Substitutions in a minibinder against a bacterial lipocalin-like protein

The target was a bacterial lipocalin-like domain-containing protein.

Target sequence: MSTKKLDQTLLGKWKVIGCQLNGVWLPAPIFEHFIYSFPDTNNFRLDWSELTFPQYVGGFPKSESGKIKIKKGSNQIDLIPSSGPFQGKTFKGIYELDHDILKANFGLPGKDRPCQFSAGQGQVYEIWQRL

Starting binder sequence: SAAFLVAYFIDFLKNNPDAVRRLVERYSDEARKLLREDFGGLTLEDVRDVISKIASIPEDDLRENFIRPPPKDLSLIHFLFVFLPRAYELENR

Predicted structure:
């Protein structure tokens, strides 16, 4: 499959339905409000604005955004956040799209790109469902 | 990725440890309920220990390396993630 075809099918919104961080599957309350958006092939937005957080302990961000880089002819994807603790850092990842289910595994900053769809130490693996 | 939210949450805890400790203490009965129902095997002391550990993380480690908690610490972070929105609801009743 061509990279452009995969880029076209990535566009739109996705709900996170599974997340594994450092080898541990996260409980659904952590990610059930996550909405990924790919408005174009260069940008991502992760929105958790429905997650309620205590106002009196200070502001908690409602979303994160940044750049994506997709390598033509491969399953490689990089995410570079625009803000927060990982601002300007690269998450080196791989992805696989099967109909309306997307699997994505990222190495945390400073880690190698994953070679499989499961999160070992220093990795985050996510399963998304198209909205 | 969900790692962004977990990283934001860890950074939030590090910058607000006293506020988080106050919520855990004020609503300790709700915290114990959640620990029994959804996080068996974890204790309120474990939660306090995790808050203290996160508060002591050097800023350079936080900026250069994503928090790499052992599975138990990650479970305690997950508990706080569930507990804090609930504590906010209780605070506003």

All structures and binding effects described here were predicted by computation, not measured.

The first variant, F12I/P85L/E91I, had weaker predicted binding than the starting binder, which remained the incumbent, or best design so far. Binder F12 in helix 1 had rested against target V57, and binder P85 in helix 6 against target T52, while binder E91 had no regular partner. The variant could not be placed reliably on the target, and the loss could not be assigned to any one substitution.

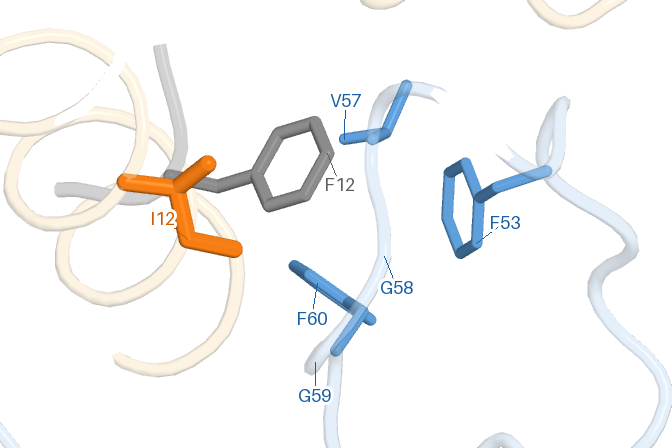
Binder F12I near target F53, V57 and F60, with the old side chain gray, the new one orange and target residues blue. These views use one predicted model apiece and draw its polar contacts as dashes; some don't hold up in repeat predictions, and the text doesn't count them.

F12Y/R68K/F81R was expected to reduce affinity. Binder F12 and F81 had made nonpolar contacts with target V57 and I30, respectively, whereas binder R68 only grazed target N22 and Q121. No dependable bound arrangement emerged. Putting a charged arginine beside the target's isoleucine may have been costly, but that substitution was not tested alone.

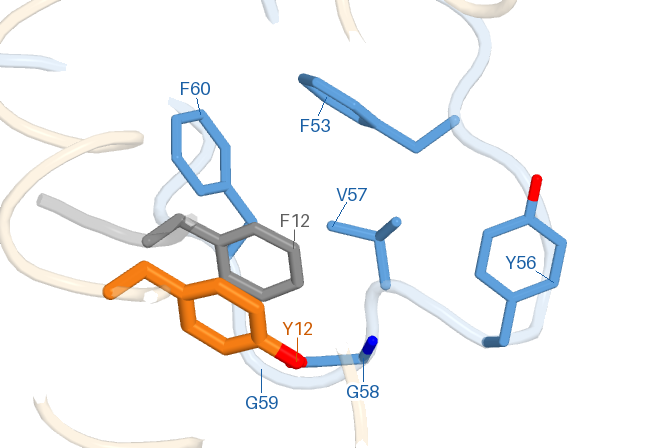
Binder F12Y with target F53, Y56, V57 and F60.

P71F was predicted to be harmful. The proline, early in binder helix 6, had sat against V24 in a target loop. With phenylalanine the binder's position became uncertain, leaving no new contacts to interpret. The larger ring may have fitted poorly, or the helix may have depended on proline's restricted backbone.

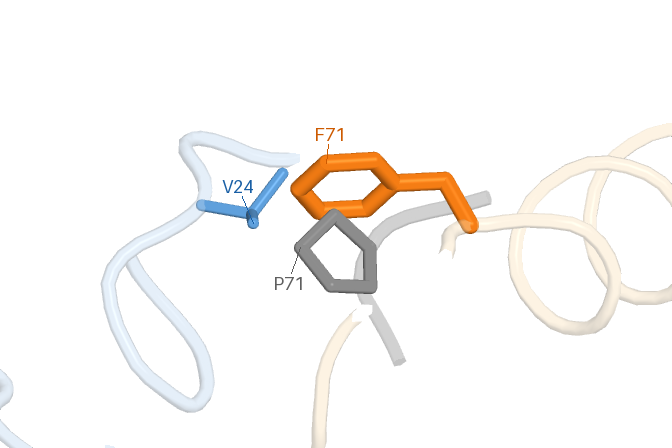
Binder P71F beside target V24.

With A19E, predicted binding was stronger, and this variant became the incumbent. Neither alanine nor glutamate at this helix 2 position touched the target consistently. Elsewhere, binder Y88 gained contact with target V57, while binder S1, A2 and L23 lost their packing against target V124, F34 and Y56, respectively. These shifts did not explain the improvement.

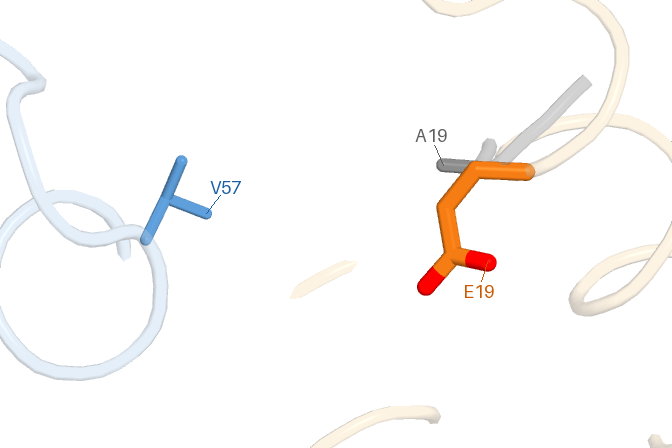
Binder A19E, shown with target V57.

L74I was expected to reduce affinity relative to the A19E incumbent. Both side chains, in binder helix 6, lay against target V24, although binder F12 lost a contact with target F60. Isoleucine branches closer to the backbone than leucine and is generally less suited to a helix, but the local contacts offered no clear cause.

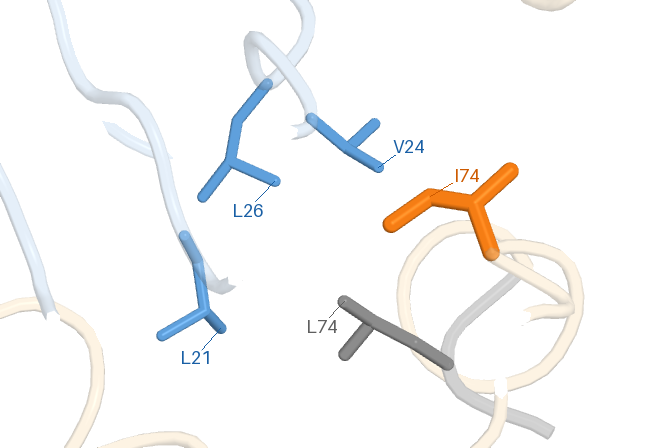
Binder L74I near target L21, V24 and L26.

F4L weakened predicted binding. In binder helix 1, the phenylalanine had occupied a pocket lined by target F44, W48, E64, P81 and F91. Leucine kept most of these neighbours and reached target F86 but lost W48, while binder A2 regained target F34. A broad, flat ring probably filled this largely aromatic pocket better than a smaller aliphatic side chain did.

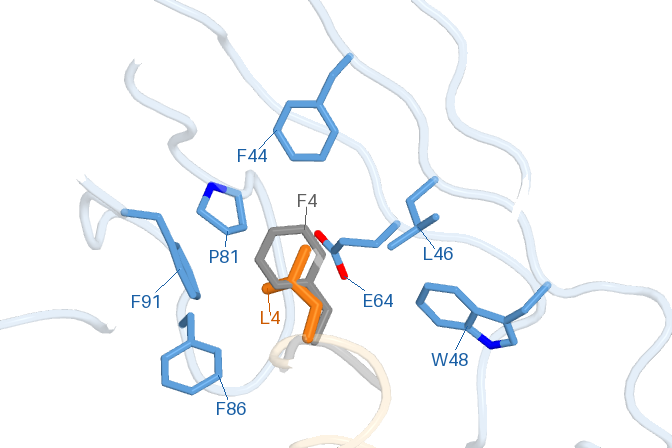
Binder F4L among target F44, W48, E64, P81, F86 and F91.

F9I, further along helix 1, was predicted to be harmful. Binder F9 had leaned on target F53, whereas isoleucine met target F60 instead. Contacts from binder F66 to target F86 and from binder P85 to target T52 also disappeared. Hydrophobicity alone seemed insufficient here, perhaps because reaching target F53 required the length and shape of the ring.

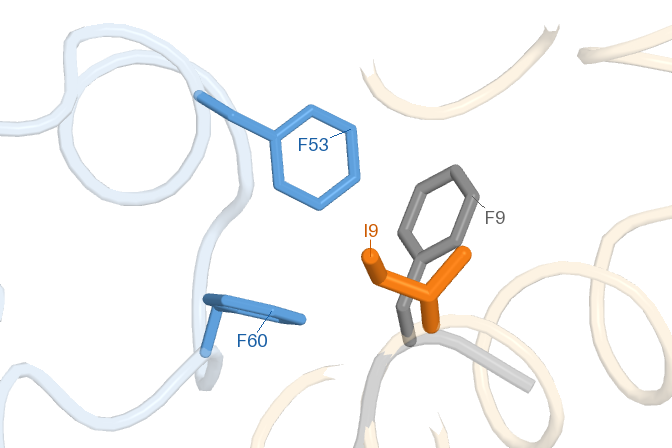
Binder F9I with target F53 and F60.

H78S was expected to enhance affinity and joined A19E in the incumbent. The histidine in binder helix 6 had touched target P27 and I30, and serine kept only P27. Binder F4 and L74 picked up target F86 and L21, respectively, and binder R68 hydrogen-bonded to the backbone of target P109. In exchange, binder Y8 lost its hydrogen bond to target G84, and binder Y88 left target V57. The smaller side chain may have let the binder settle more favorably overall.

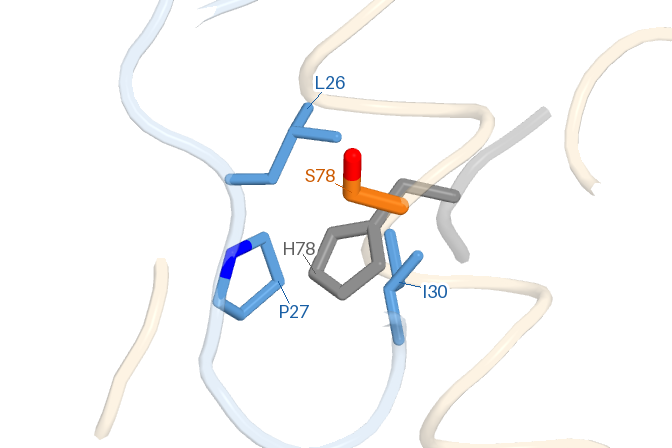
Binder H78S beside target L26, P27 and I30.

For F12M/L74S/F81Y, predicted binding was far weaker. In the incumbent, binder F12 had covered target F53 and V57, binder L74 had covered target L21, V24 and L26, and binder F81 had covered target P29, I30 and L51. The variant yielded no trustworthy complex. Disturbing these hydrophobic patches together, with hydroxyl groups at positions 74 and 81, was a plausible cause, though the individual effects could not be separated.

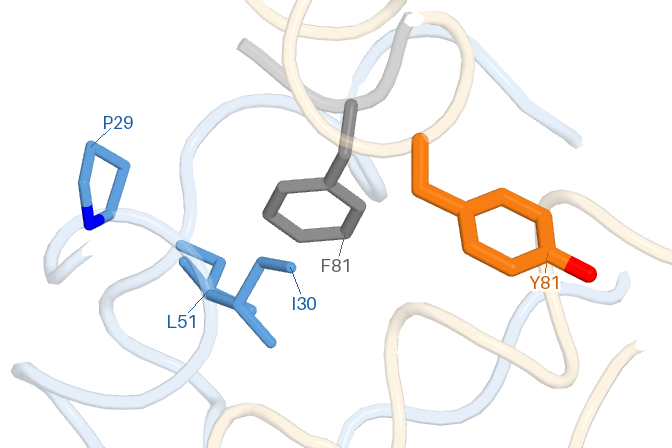
Binder F81Y near target P29, I30 and L51, with the variant superimposed on the earlier design's pose.

F12I on its own was predicted to be harmless but no improvement, so the incumbent stood. Binder position 12 traded target F53 and V57 for F60. Binder E19 and L23 came against target Y56, and binder S1 against target V124, possibly compensating. This suggested that F12I alone had not caused the first variant's decline, although the surrounding sequence had since changed.

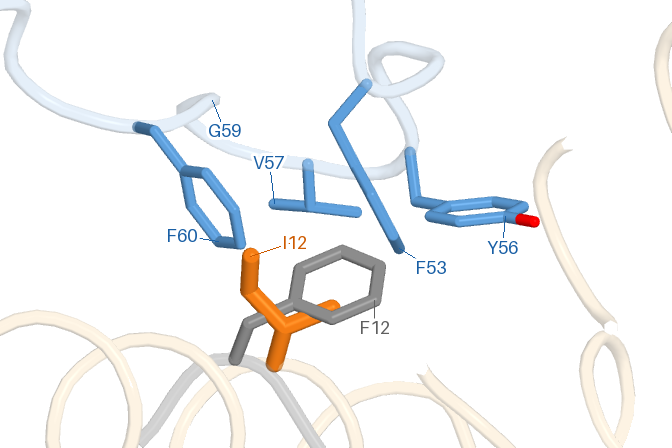
Binder F12I with target F53, Y56, V57 and F60.

L5A was expected to reduce affinity. From binder helix 1, leucine had spanned target F34, W48, L51 and F60, while alanine reached only F34 and W48. New contacts from binder S1, A2 and Y88 apparently did not make up the difference. Trimming the side chain to a methyl group probably left part of this hydrophobic hollow unfilled.

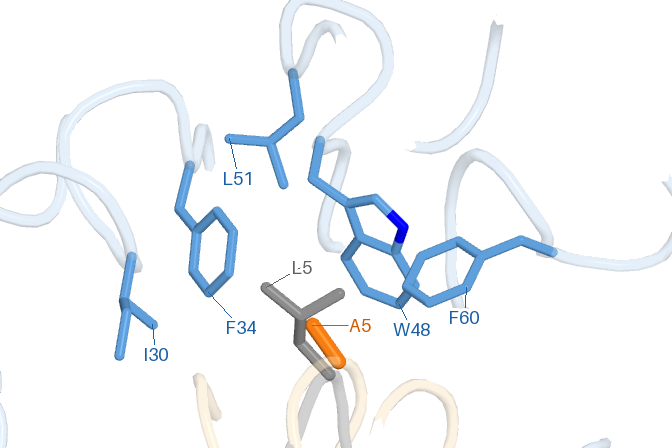
Binder L5A among target F34, W48, L51 and F60.

R68N was predicted to be helpful and was carried forward. The arginine in binder helix 5 had hydrogen-bonded to target Q121 and the backbone of target P109, but it also lay against the positively charged target K111. Asparagine kept the backbone link to Q121, added hydrogen bonds to target N22, Q121 and the G122 backbone, and touched target L108. The backbone of binder P69 also bonded to target N22. Both relief of charge repulsion and a better polar fit may have contributed.

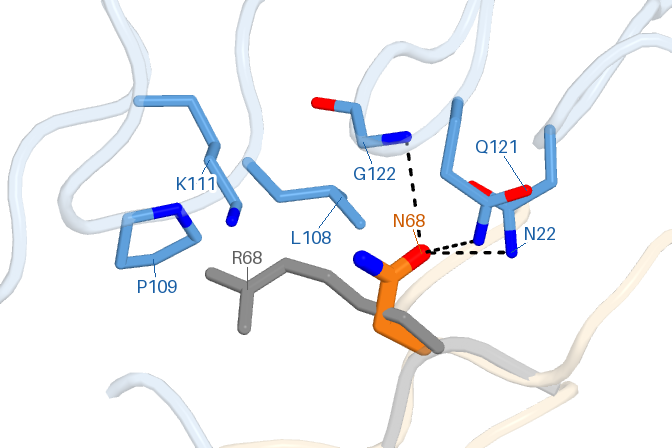
Binder R68N near target N22, L108, P109, K111, Q121 and G122.

P69A strengthened predicted binding and entered the incumbent. In this binder loop, both residues used their backbone to hydrogen-bond with target N22 and Q121. Binder S1 gained a hydrogen bond to target E126, and binder R63 and F66 met target F86 and L21, respectively. Some contacts lapsed, including the bond from binder N68 to target N22. Removing proline's constraint may have let neighbouring segments adjust, since the local bonds did not account for the gain.

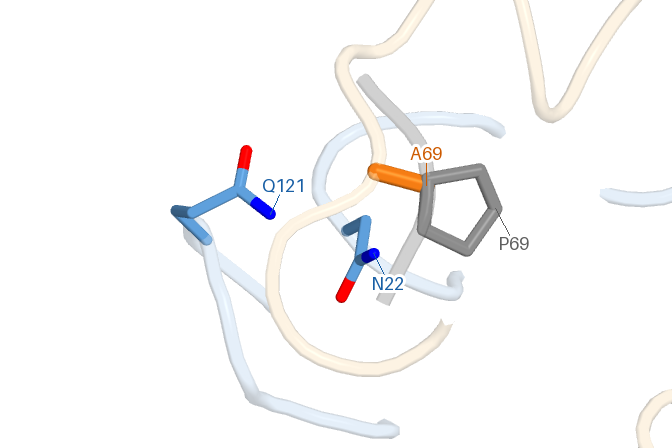
Binder P69A with target N22 and Q121.

D11R/F66L/L74I was expected to enhance affinity, and the whole set was kept. Binder D11 had lacked a stable partner, whereas arginine reached target P85. Binder L66 retained the phenylalanine's contact with target F86 and its backbone bond to target N22 but gave up target L21. Binder I74 added target N22 to L21 and V24. Binder Y8 also recovered its hydrogen bond to target G84. No single substitution could be credited: L74I had been unfavorable alone, so it was either outweighed here or better suited to its new surroundings.

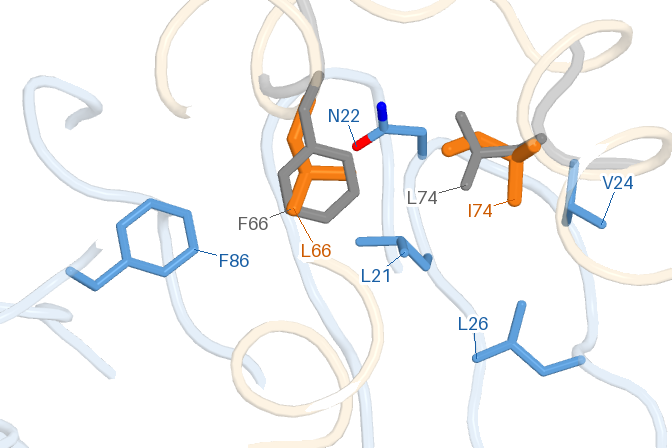
Binder L74I and F66L near target L21, N22, V24 and F86.

I67Q left predicted binding about the same and was not adopted. The isoleucine in binder helix 5 had lain against target L108 and K111. Glutamine kept K111 and the backbone hydrogen bond to target Q121, while binder L66 took over the contact with L108. That handover may explain why a polar side chain was tolerated.

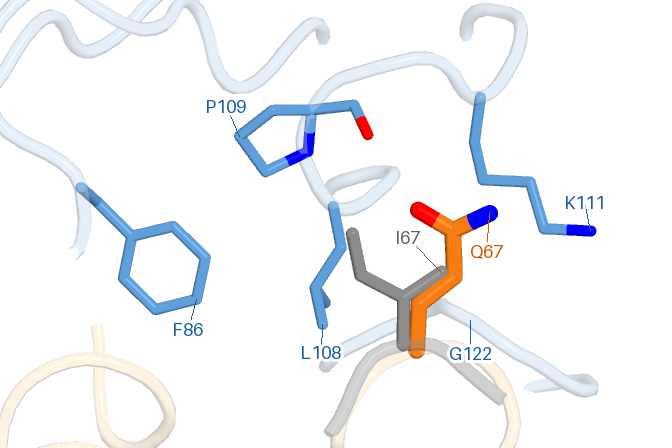
Binder I67Q beside target L108, P109 and K111.

S1M/S52D/N68D was expected to have little effect on affinity, and the incumbent stayed. Binder M1 preserved the backbone bond to target Y36 and added packing against target F91, F106 and V124. Binder N68 had by now only brushed target Q121, whereas aspartate bonded to it through the backbone and formed a salt bridge with target K111. Binder position 52 had no lasting contact in either form. Binder Y8 and R11 lost target G84 and P85, respectively, which may have cancelled the gains.

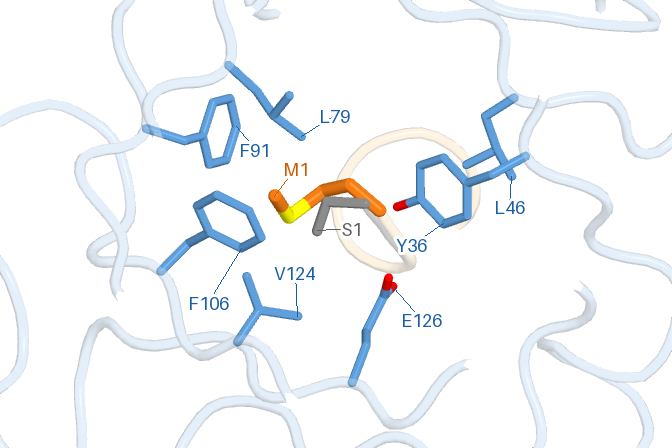
Binder S1M among target Y36, F91, F106 and V124.

S1M/A3P/I67A was predicted to be harmless, without displacing the incumbent. Binder M1 reached target L79, F91, F106 and V124, and binder P3 added target F86, L108 and V124 to alanine's contact with F91. Binder A67 lost target K111 but formed a backbone-to-backbone hydrogen bond with target G122. Meanwhile, binder V6, Y8 and Y88 lost interactions with target L21, G84 and V57, respectively. Extra packing at the binder's N-terminus again came with losses elsewhere.

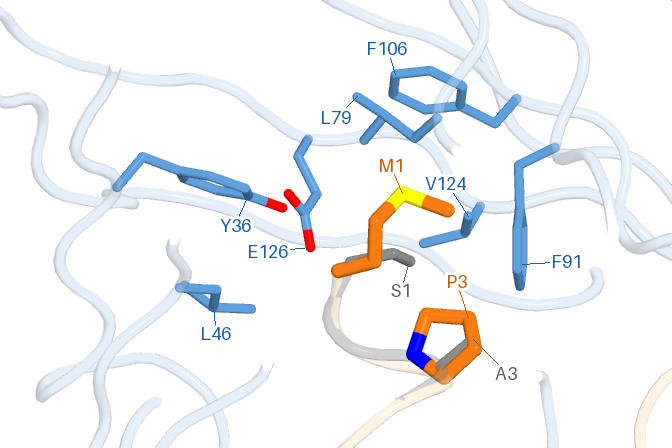
Binder S1M and A3P with target Y36, L79, F91, F106 and V124.

With I67S, predicted binding was essentially unchanged, and isoleucine was retained. Serine gave up the packing against target L108 and K111, but its backbone still bonded to target Q121 and now also to target G122. Binder L66 again picked up target L108. Position 67 therefore appeared to contribute mainly through its backbone.

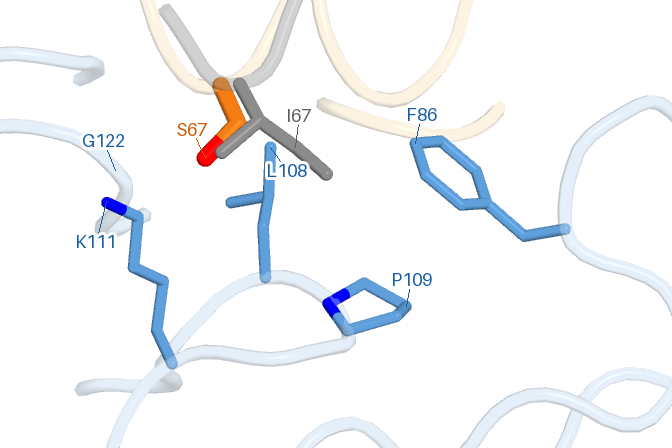
Binder I67S near target L108, K111 and G122.

The best design overall was the incumbent established by D11R/F66L/L74I. Relative to the start it carried D11R/A19E/F66L/R68N/P69A/L74I/H78S, and its predicted binding was far stronger.

Final binder sequence: SAAFLVAYFIRFLKNNPDEVRRLVERYSDEARKLLREDFGGLTLEDVRDVISKIASIPEDDLRENLINAPPKDISLISFLFVFLPRAYELENR

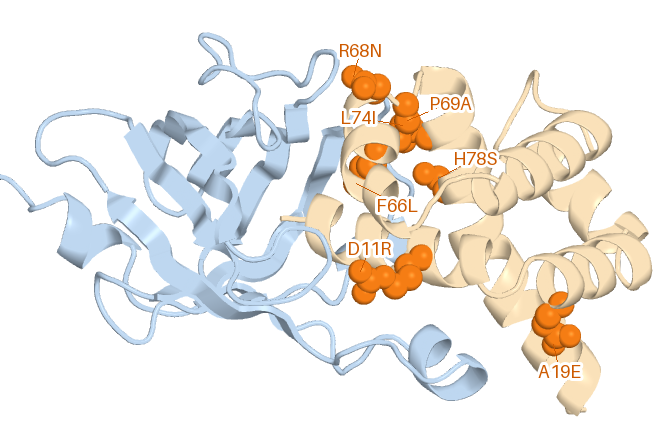
The whole final complex, with the target pale blue, the binder pale orange and side chains that differ from the start as orange spheres.

Against this target, the predictions favored a hydrophobic face on binder helix 1. That meant an aromatic ring at position 4 for the pocket around target F44, W48 and F91, leucine at 5 to reach target L51 and F60, and phenylalanine at 9 for target F53. The smaller side chains tried at these sites weakened predicted binding, whereas position 12 accepted isoleucine. Binder Y8, which hydrogen-bonded to target E64 and G84, and binder Y88, against target F53, Y56 and V57, were prominent but never varied.

In binder helix 6, the predictions favored proline over phenylalanine at 71 and a small serine over histidine at 78. They also supported keeping nonpolar side chains at 74, facing target L21 and V24, and at 81, facing target P29, I30 and L51, although the evidence against polar replacements came only from combined substitutions.

Around binder positions 66 to 69, the favored design offered backbone hydrogen bonds to target N22 and Q121. Position 67 tolerated varied side chains, alanine was preferred to proline at 69, and a short polar residue suited 68, where a positive charge beside target K111 appeared best avoided.